Researcher: The target is the putative HTH-type transcriptional regulator YbaQ from Acetobacteraceae: MPRDRHRCPTHPGELLRLDVIPAGFKETSEIAQAPGISCPHLHEILATRKPITPELAERLGQLLGNGPDLWIRMQAAHDDWQAAHPGIP

The starting binder is a nanobody: QVQLAETGGGLVQPGGARTLSCAASESIDNFILVGWYRQAPGKPRELVAEILFESFTNYGDSLKGRFTISRDNAANTVNLQMNNLAPEDTALYYCNATTFEGGDLNHYWGQGTQVTVSS

The predicted pose of the binder on its target:
Amino acid sequence: MPRDRHRCPTHPGELLRLDVIPAGFKETSEIAQAPGISCPHLHEILATRKPITPELAERLGQLLGNGPDLWIRMQAAHDDWQAAHPGIP
Amino acid sequence: QVQLAETGGGLVQPGGARTLSCAASESIDNFILVGWYRQAPGKPRELVAEILFESFTNYGDSLKGRFTISRDNAANTVNLQMNNLAPEDTALYYCNATTFEGGDLNHYWGQGTQVTVSS
């Protein structure tokens, strides 16, 4: 069954911002360099304004050791909800 | 639903060592963040140690070097090795886990295990 709330699923950028970066890195620029993206691009992801693409999911999974699947699954759940709820940000 | 059960607490002499263990009701292989917090009487709960995925660790202030967190995926436990214990380490120690389920980040807490360092 769908969730009991009309709340958008957690964007993977939120996990990066709130849990990953504080636990493992001194600065956000360190995580951007490993996946090969610019710091502005990373900040857009952390602000949930840009997606984690499958290519980025692979690079993050290698960097963090958890593989790409969590990142892909989180982004897909977020995108599926938005597609089902147009006009709700 | 994930249930967490802490063991290993008890009375210990100053300078002593103790290992706490947190057993999870589901496989910890896919847990995002697992860790230990503590709360002494009259103080706020504070981070002791945490592991992000399987490799990145973070420790509370001044605890690194004395305390070591580890995962044992075969035993399905998260362990906290505490060395050189002092009376100020007396607290109720809680296990915590973060998962991604049903579109949300979910946080689970155990009931806690008491560690008492006699003065």

Where does it sit?

Modeller: All structures and binding outcomes here are computed predictions, not measurements. Numbering runs sequentially along each chain, without an antibody scheme, and every change is in the binder.

The site spans target helices and loops. In the binder's CDR1, Ile32 rests on target Leu15 and Leu70. In CDR2, Leu52 meets target Val20 and Ala23, Phe53 nestles among Leu64, Asn66, Leu70 and Trp71, and Phe56 touches Gly24, Phe25 and Leu64. In CDR3, Phe100 lies against target Leu70, Arg73 and Met74, Gly103 and Leu105 engage Thr10, and Asp104 forms salt bridges with Arg3 and Arg7.

Researcher: Does Thr98Arg cost us anything in binding?

Modeller: No, it gains predicted binding. Threonine at this CDR3 position has no stable contact, whereas the longer, positive arginine reaches target Asp19 and forms a salt bridge, the likely source of the gain. Binder Gly103 also adds a backbone hydrogen bond to target Thr10. This mutant becomes the parent, the best design so far and the basis for comparison.

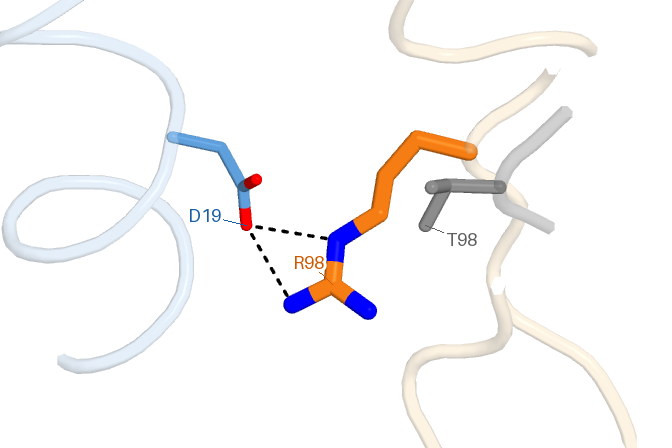
Thr98Arg beside target Asp19, with the old side chain gray, the new one orange and the target blue. Each close-up shows one of several predicted models, with close polar atoms joined by dashes; the text follows the consensus of the predictions, so the two can differ.

Researcher: Comment on whether Asn58Leu with Phe100Gln favours or disfavours binding.

Modeller: The pair strongly disfavours predicted binding. In the parent, Asn58 only grazes target Pro22 and Ala23, while Phe100 covers Leu70 and Met74. The mutant cannot be placed reliably on the target. Replacing a ring with a polar amide on that hydrophobic patch is a plausible cause, but the two changes are not separated.

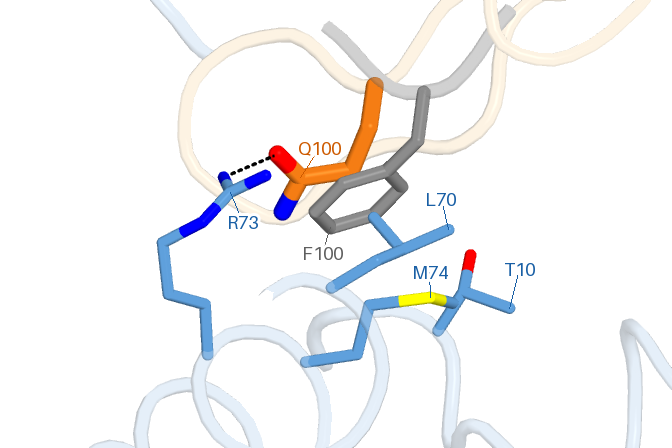
Phe100Gln with target Thr10, Leu70, Arg73 and Met74.

Researcher: So if I introduce Phe56Ile and Asp104Phe, does binding go down?

Modeller: No, it is predicted to go up. Ile56 keeps only the contact with target Leu64, while position 104 trades its Arg3 salt bridge for packing along target Arg7, Cys8 and Pro9. Binder Leu105 gains a backbone hydrogen bond to target Thr10, and binder Ser55 and Gly103 each lose a hydrogen bond. A broad ring may suit this loop, though either change could be responsible. Both carry forward.

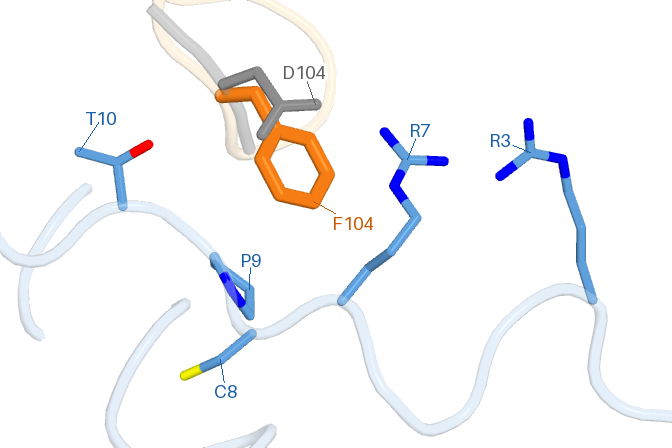
Asp104Phe with target Arg3, Arg7, Cys8 and Pro9.

Researcher: After Ile56His and Leu105Asn, how well does the nanobody bind?

Modeller: Less well than the parent, by prediction. His56 merely brushes target Leu63 and Leu64, where isoleucine packs against Leu64. Asn105 gains a hydrogen bond to target Asp19 but loses Leu15, and binder Arg98 stops packing against Asp19. The polar bond apparently cannot repay the lost packing.

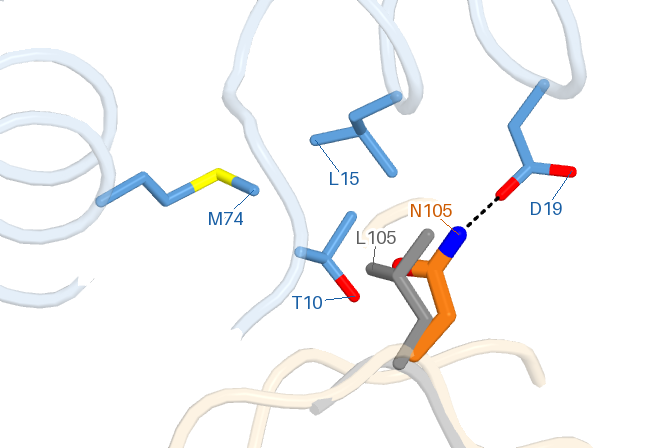
Leu105Asn with target Thr10, Leu15 and Asp19.

Researcher: Do Gly103Ser and Leu105Val cost us anything?

Modeller: No cost; predicted binding holds. Both keep their backbone hydrogen bonds to target Thr10. The shorter Val105 loses target Leu15 and binder Arg98 loses its Asp19 packing, while Ser103 picks up target Pro9 and binder Phe100 picks up Arg73. These shifts may cancel out, and the parent stays.

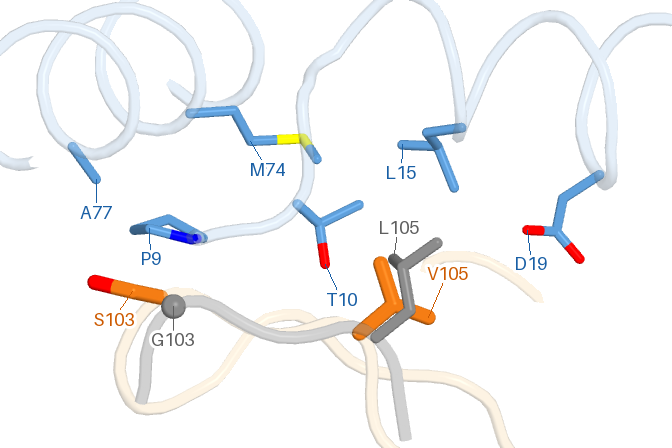
Gly103Ser and Leu105Val with target Pro9, Thr10 and Leu15.

Researcher: Does Asn58Trp favour or disfavour binding?

Modeller: It disfavours modelled binding. Both the parent's asparagine and the much larger tryptophan touch target Ala23, so the contacts do not explain the loss.

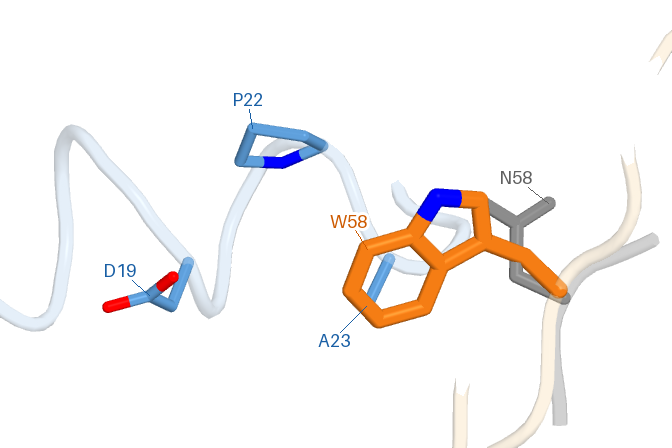
Asn58Trp with target Asp19, Pro22 and Ala23.

Researcher: If I introduce Phe53Tyr and Arg98Lys, does binding go down?

Modeller: Yes, predicted binding drops sharply, and no dependable bound arrangement emerges. Tyrosine would bring a hydroxyl into Phe53's largely hydrophobic surroundings, including target Val20, Leu64 and Trp71. Lysine keeps the charge facing target Asp19 but lacks arginine's flat, branched head. Either conservative change, or both, could be to blame.

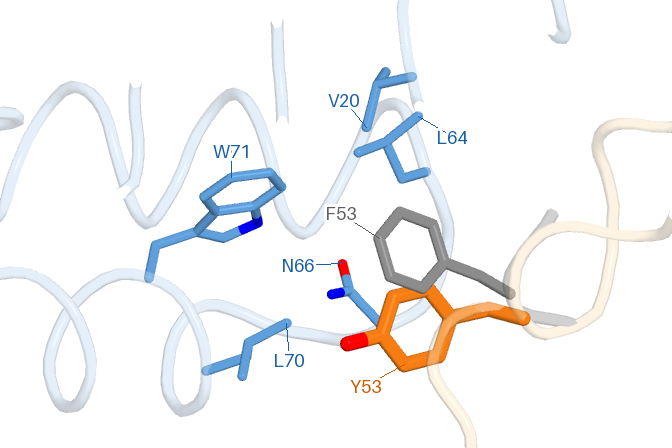
Phe53Tyr with target Val20, Leu64, Asn66, Leu70 and Trp71.

Researcher: After Phe100Tyr, how well does it bind?

Modeller: It is expected to bind better. Tyrosine keeps the ring against target Leu70 and Met74, while binder Leu105 loses its backbone hydrogen bond to Thr10. The hydroxyl has no evident partner, leaving the gain unexplained. This mutant is the new parent.

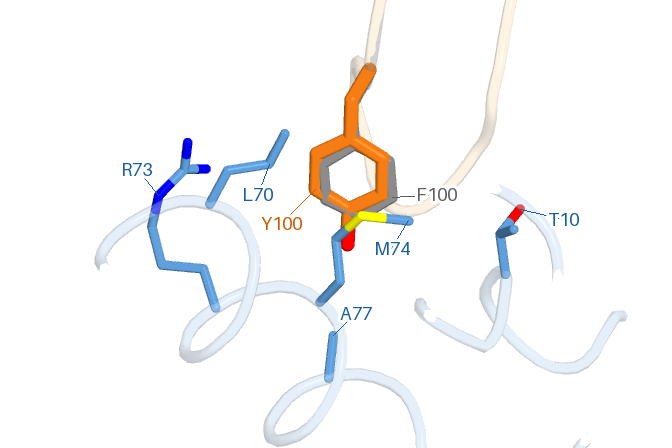
Phe100Tyr with target Leu70, Arg73 and Met74.

Researcher: Does Gly103Phe cost any binding?

Modeller: No, computed binding stays about level. The backbone bond to target Thr10 persists, the ring adds contacts with Pro9 and Ala77, and binder Leu105 regains its Thr10 bond. There seems to be room for bulk here but no reward, so glycine stays.

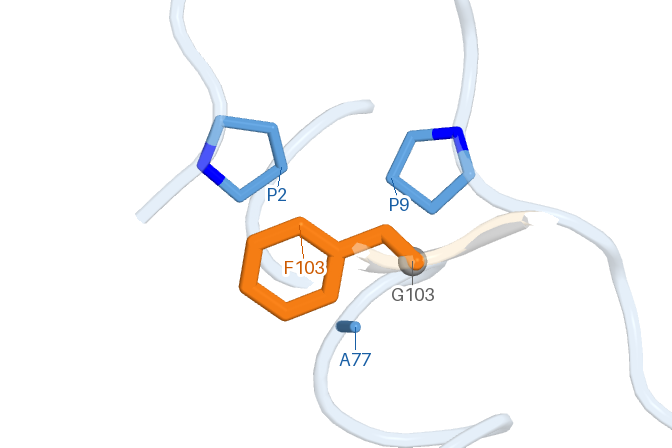
Gly103Phe with target Pro2, Pro9 and Ala77.

Researcher: Comment on whether Ile32Leu favours or disfavours binding.

Modeller: It disfavours binding in the prediction. Leucine keeps target Leu15 and adds Leu70, but binder Phe53 loses Leu70. New hydrogen bonds from binder Asn58 and Leu105 do not rescue it. The different branching may disturb how Phe53 sits.

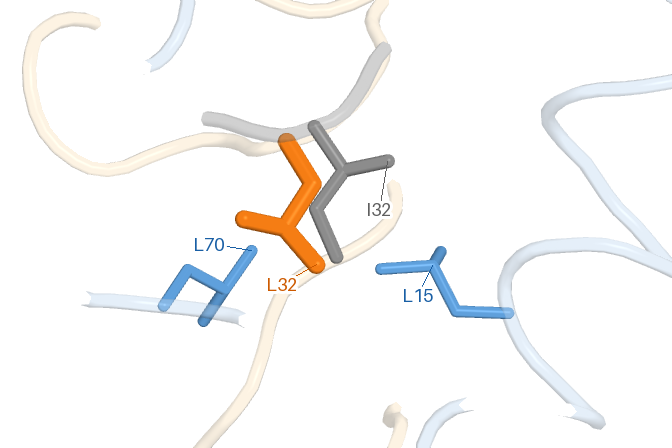
Ile32Leu with target Leu15 and Leu70.

Researcher: So with Phe53Leu and Tyr100Glu, does binding go down?

Modeller: Yes, modelled binding falls a long way. Leu53 retains target Leu64 and Asn66 but gives up Val20, Leu70 and Trp71. Glu100 still touches target Leu70 and Met74 and adds a salt bridge to Arg73. That bridge seems a poor exchange for two aromatic rings.

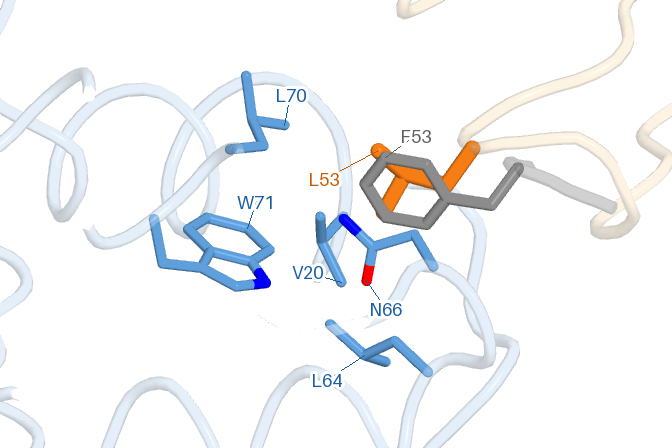
Phe53Leu with target Val20, Leu64, Asn66, Leu70 and Trp71.

Researcher: After Arg98Asn and Phe104Met, how well does it bind?

Modeller: Predicted binding is weaker. The neutral Asn98 offers target Asp19 a hydrogen bond in place of a salt bridge and packing. Met104 keeps target Arg7 and Pro9 but misses Cys8. Both losses could contribute.

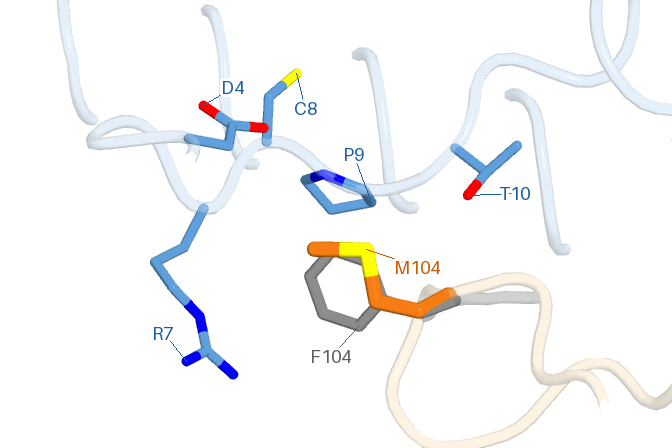
Phe104Met with target Arg7, Cys8 and Pro9.

Researcher: Does Ile32Glu cost us anything?

Modeller: Yes, a great deal of predicted binding is lost. The side chain leaves target Leu15 for Leu70, and binder Phe53 loses Leu70. The shifts elsewhere match those with leucine, so the larger penalty may come from abandoning Leu15 and putting a charge on a hydrophobic surface.

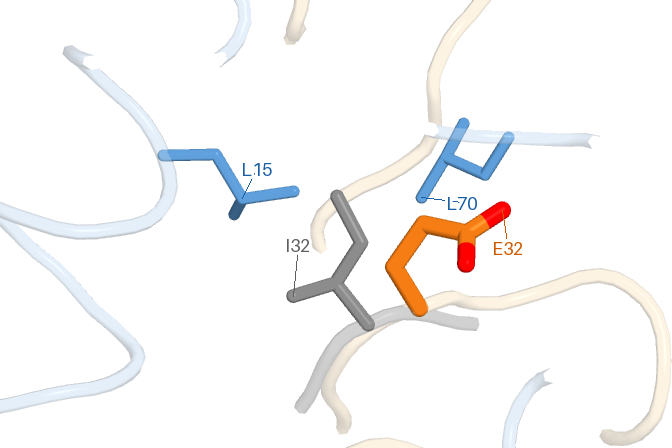
Ile32Glu with target Leu15 and Leu70.

Researcher: Is Phe53Val favourable or unfavourable for binding?

Modeller: It is predicted to be unfavourable. Valine touches only target Asn66, losing Val20, Leu64, Leu70 and Trp71. Although hydrophobic, it is probably too small to span the surface the ring covers.

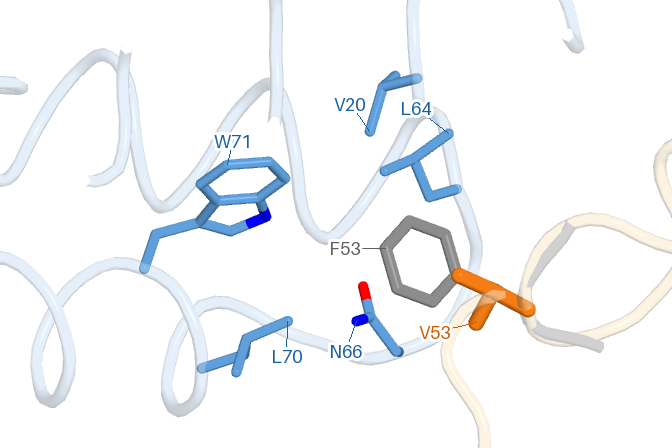
Phe53Val with target Val20, Leu64, Asn66, Leu70 and Trp71.

Researcher: If I introduce Ile32Trp, does binding go down?

Modeller: Yes, computed binding drops. Tryptophan keeps target Leu15 and adds packing and a hydrogen bond with Asp19, yet binder Phe53 again loses Leu70. Leucine and glutamate share that loss, suggesting that isoleucine matters partly by accommodating Phe53.

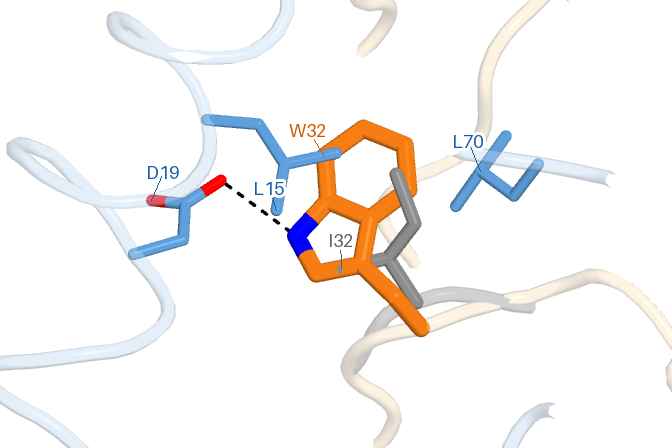
Ile32Trp with target Leu15, Asp19 and Leu70.

Researcher: After Tyr100Arg, how well does it bind?

Modeller: Far less well, according to the prediction. Arginine keeps target Met74, loses Leu70 and brings its positive charge close to Arg73. Repulsion and the missing ring probably outweigh a new contact between binder Phe104 and target Asp4.

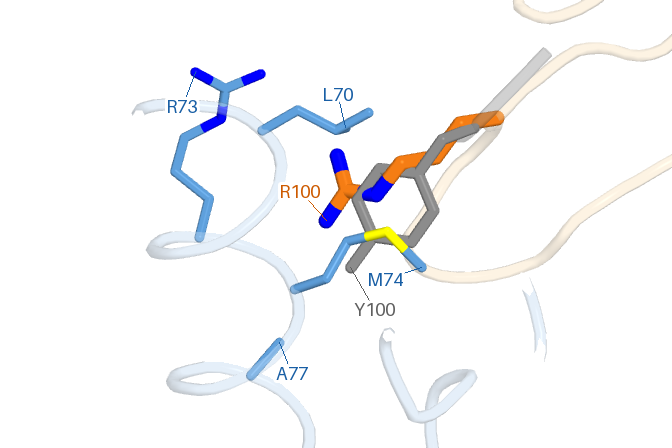
Tyr100Arg with target Leu70, Arg73 and Met74.

Researcher: Is there a binding cost to Leu52Ile?

Modeller: Yes, modelled binding weakens. Isoleucine keeps target Ala23 but loses Val20, and binder Leu33 comes away from target Asp19, although binder Ile32 and Leu105 gain contacts. Leucine, which branches farther from the backbone, may reach this helix better.

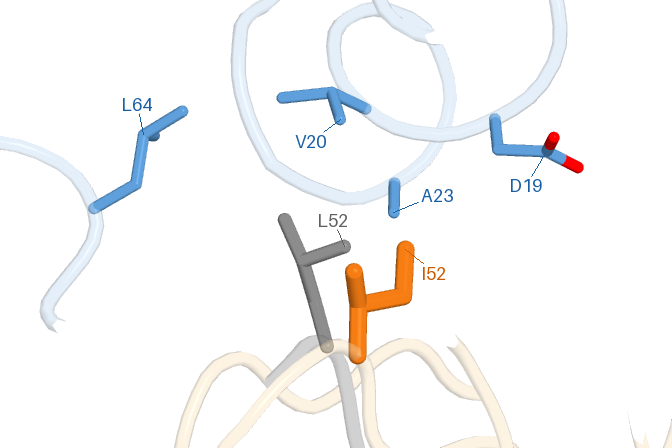
Leu52Ile with target Asp19, Val20 and Ala23.

Researcher: Comment on whether Leu33Asn with Phe104Gln favours or disfavours binding.

Modeller: Together they disfavour predicted binding. In CDR1, Asn33 loses leucine's contact with target Asp19. Gln104 hydrogen-bonds to target Arg7 and the Cys8 backbone but no longer packs against Cys8 or Pro9. Among other shifts, binder Phe53 loses Leu70. Polar bonds again seem not to replace packing, though neither change is isolated.

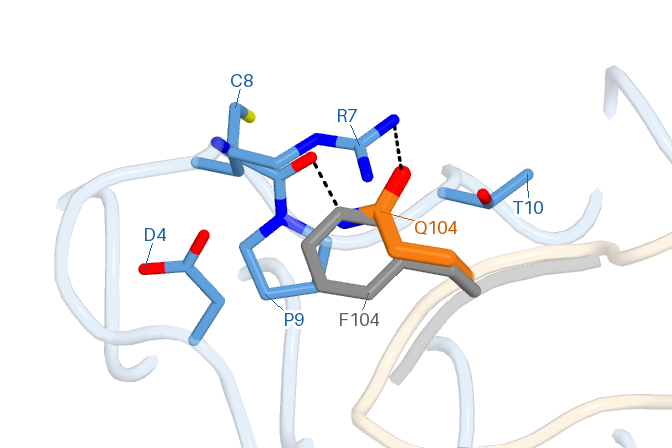
Phe104Gln with target Arg7, Cys8 and Pro9.

Researcher: Which design is best overall?

Modeller: The one carrying Phe56Ile, Thr98Arg, Phe100Tyr and Asp104Phe. It is predicted to bind far better than the starting nanobody, with moderate confidence in its interface.

Its sequence is: QVQLAETGGGLVQPGGARTLSCAASESIDNFILVGWYRQAPGKPRELVAEILFESITNYGDSLKGRFTISRDNAANTVNLQMNNLAPEDTALYYCNARTYEGGFLNHYWGQGTQVTVSS

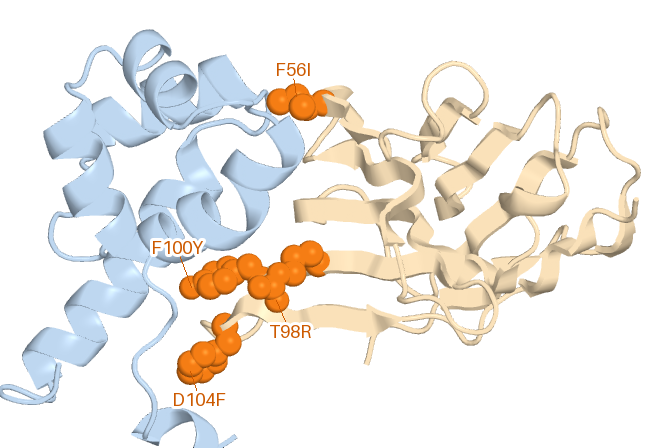
The final complex, with the target pale blue, the binder pale orange and side chains that differ from the start as orange spheres.

Researcher: What does this target want from a binder?

Modeller: The predictions favour two aromatic anchors: Phe53 among target Val20, Leu64, Asn66, Leu70 and Trp71, and Tyr100 over target Leu70 and Met74. Around them, exact shape appears to matter, with Ile32 on target Leu15 and Leu52 on Val20 and Ala23 each preferred even to its isomer. Arg98 supplies a long, positive partner for target Asp19.

Evidence from paired changes also supports Phe104 along the target loop from Arg7 to Pro9, and hydrophobic side chains at binder positions 33, 56 and 105. Position 103 bonds to target Thr10 through its backbone and tolerates different side chains.

The predictions argue against shrinking binder residue 53, placing tryptophan at 32 or 58, or putting a negative charge at 32 or a positive one at 100. They give little reason to trade well-fitted hydrophobic packing for extra hydrogen bonds.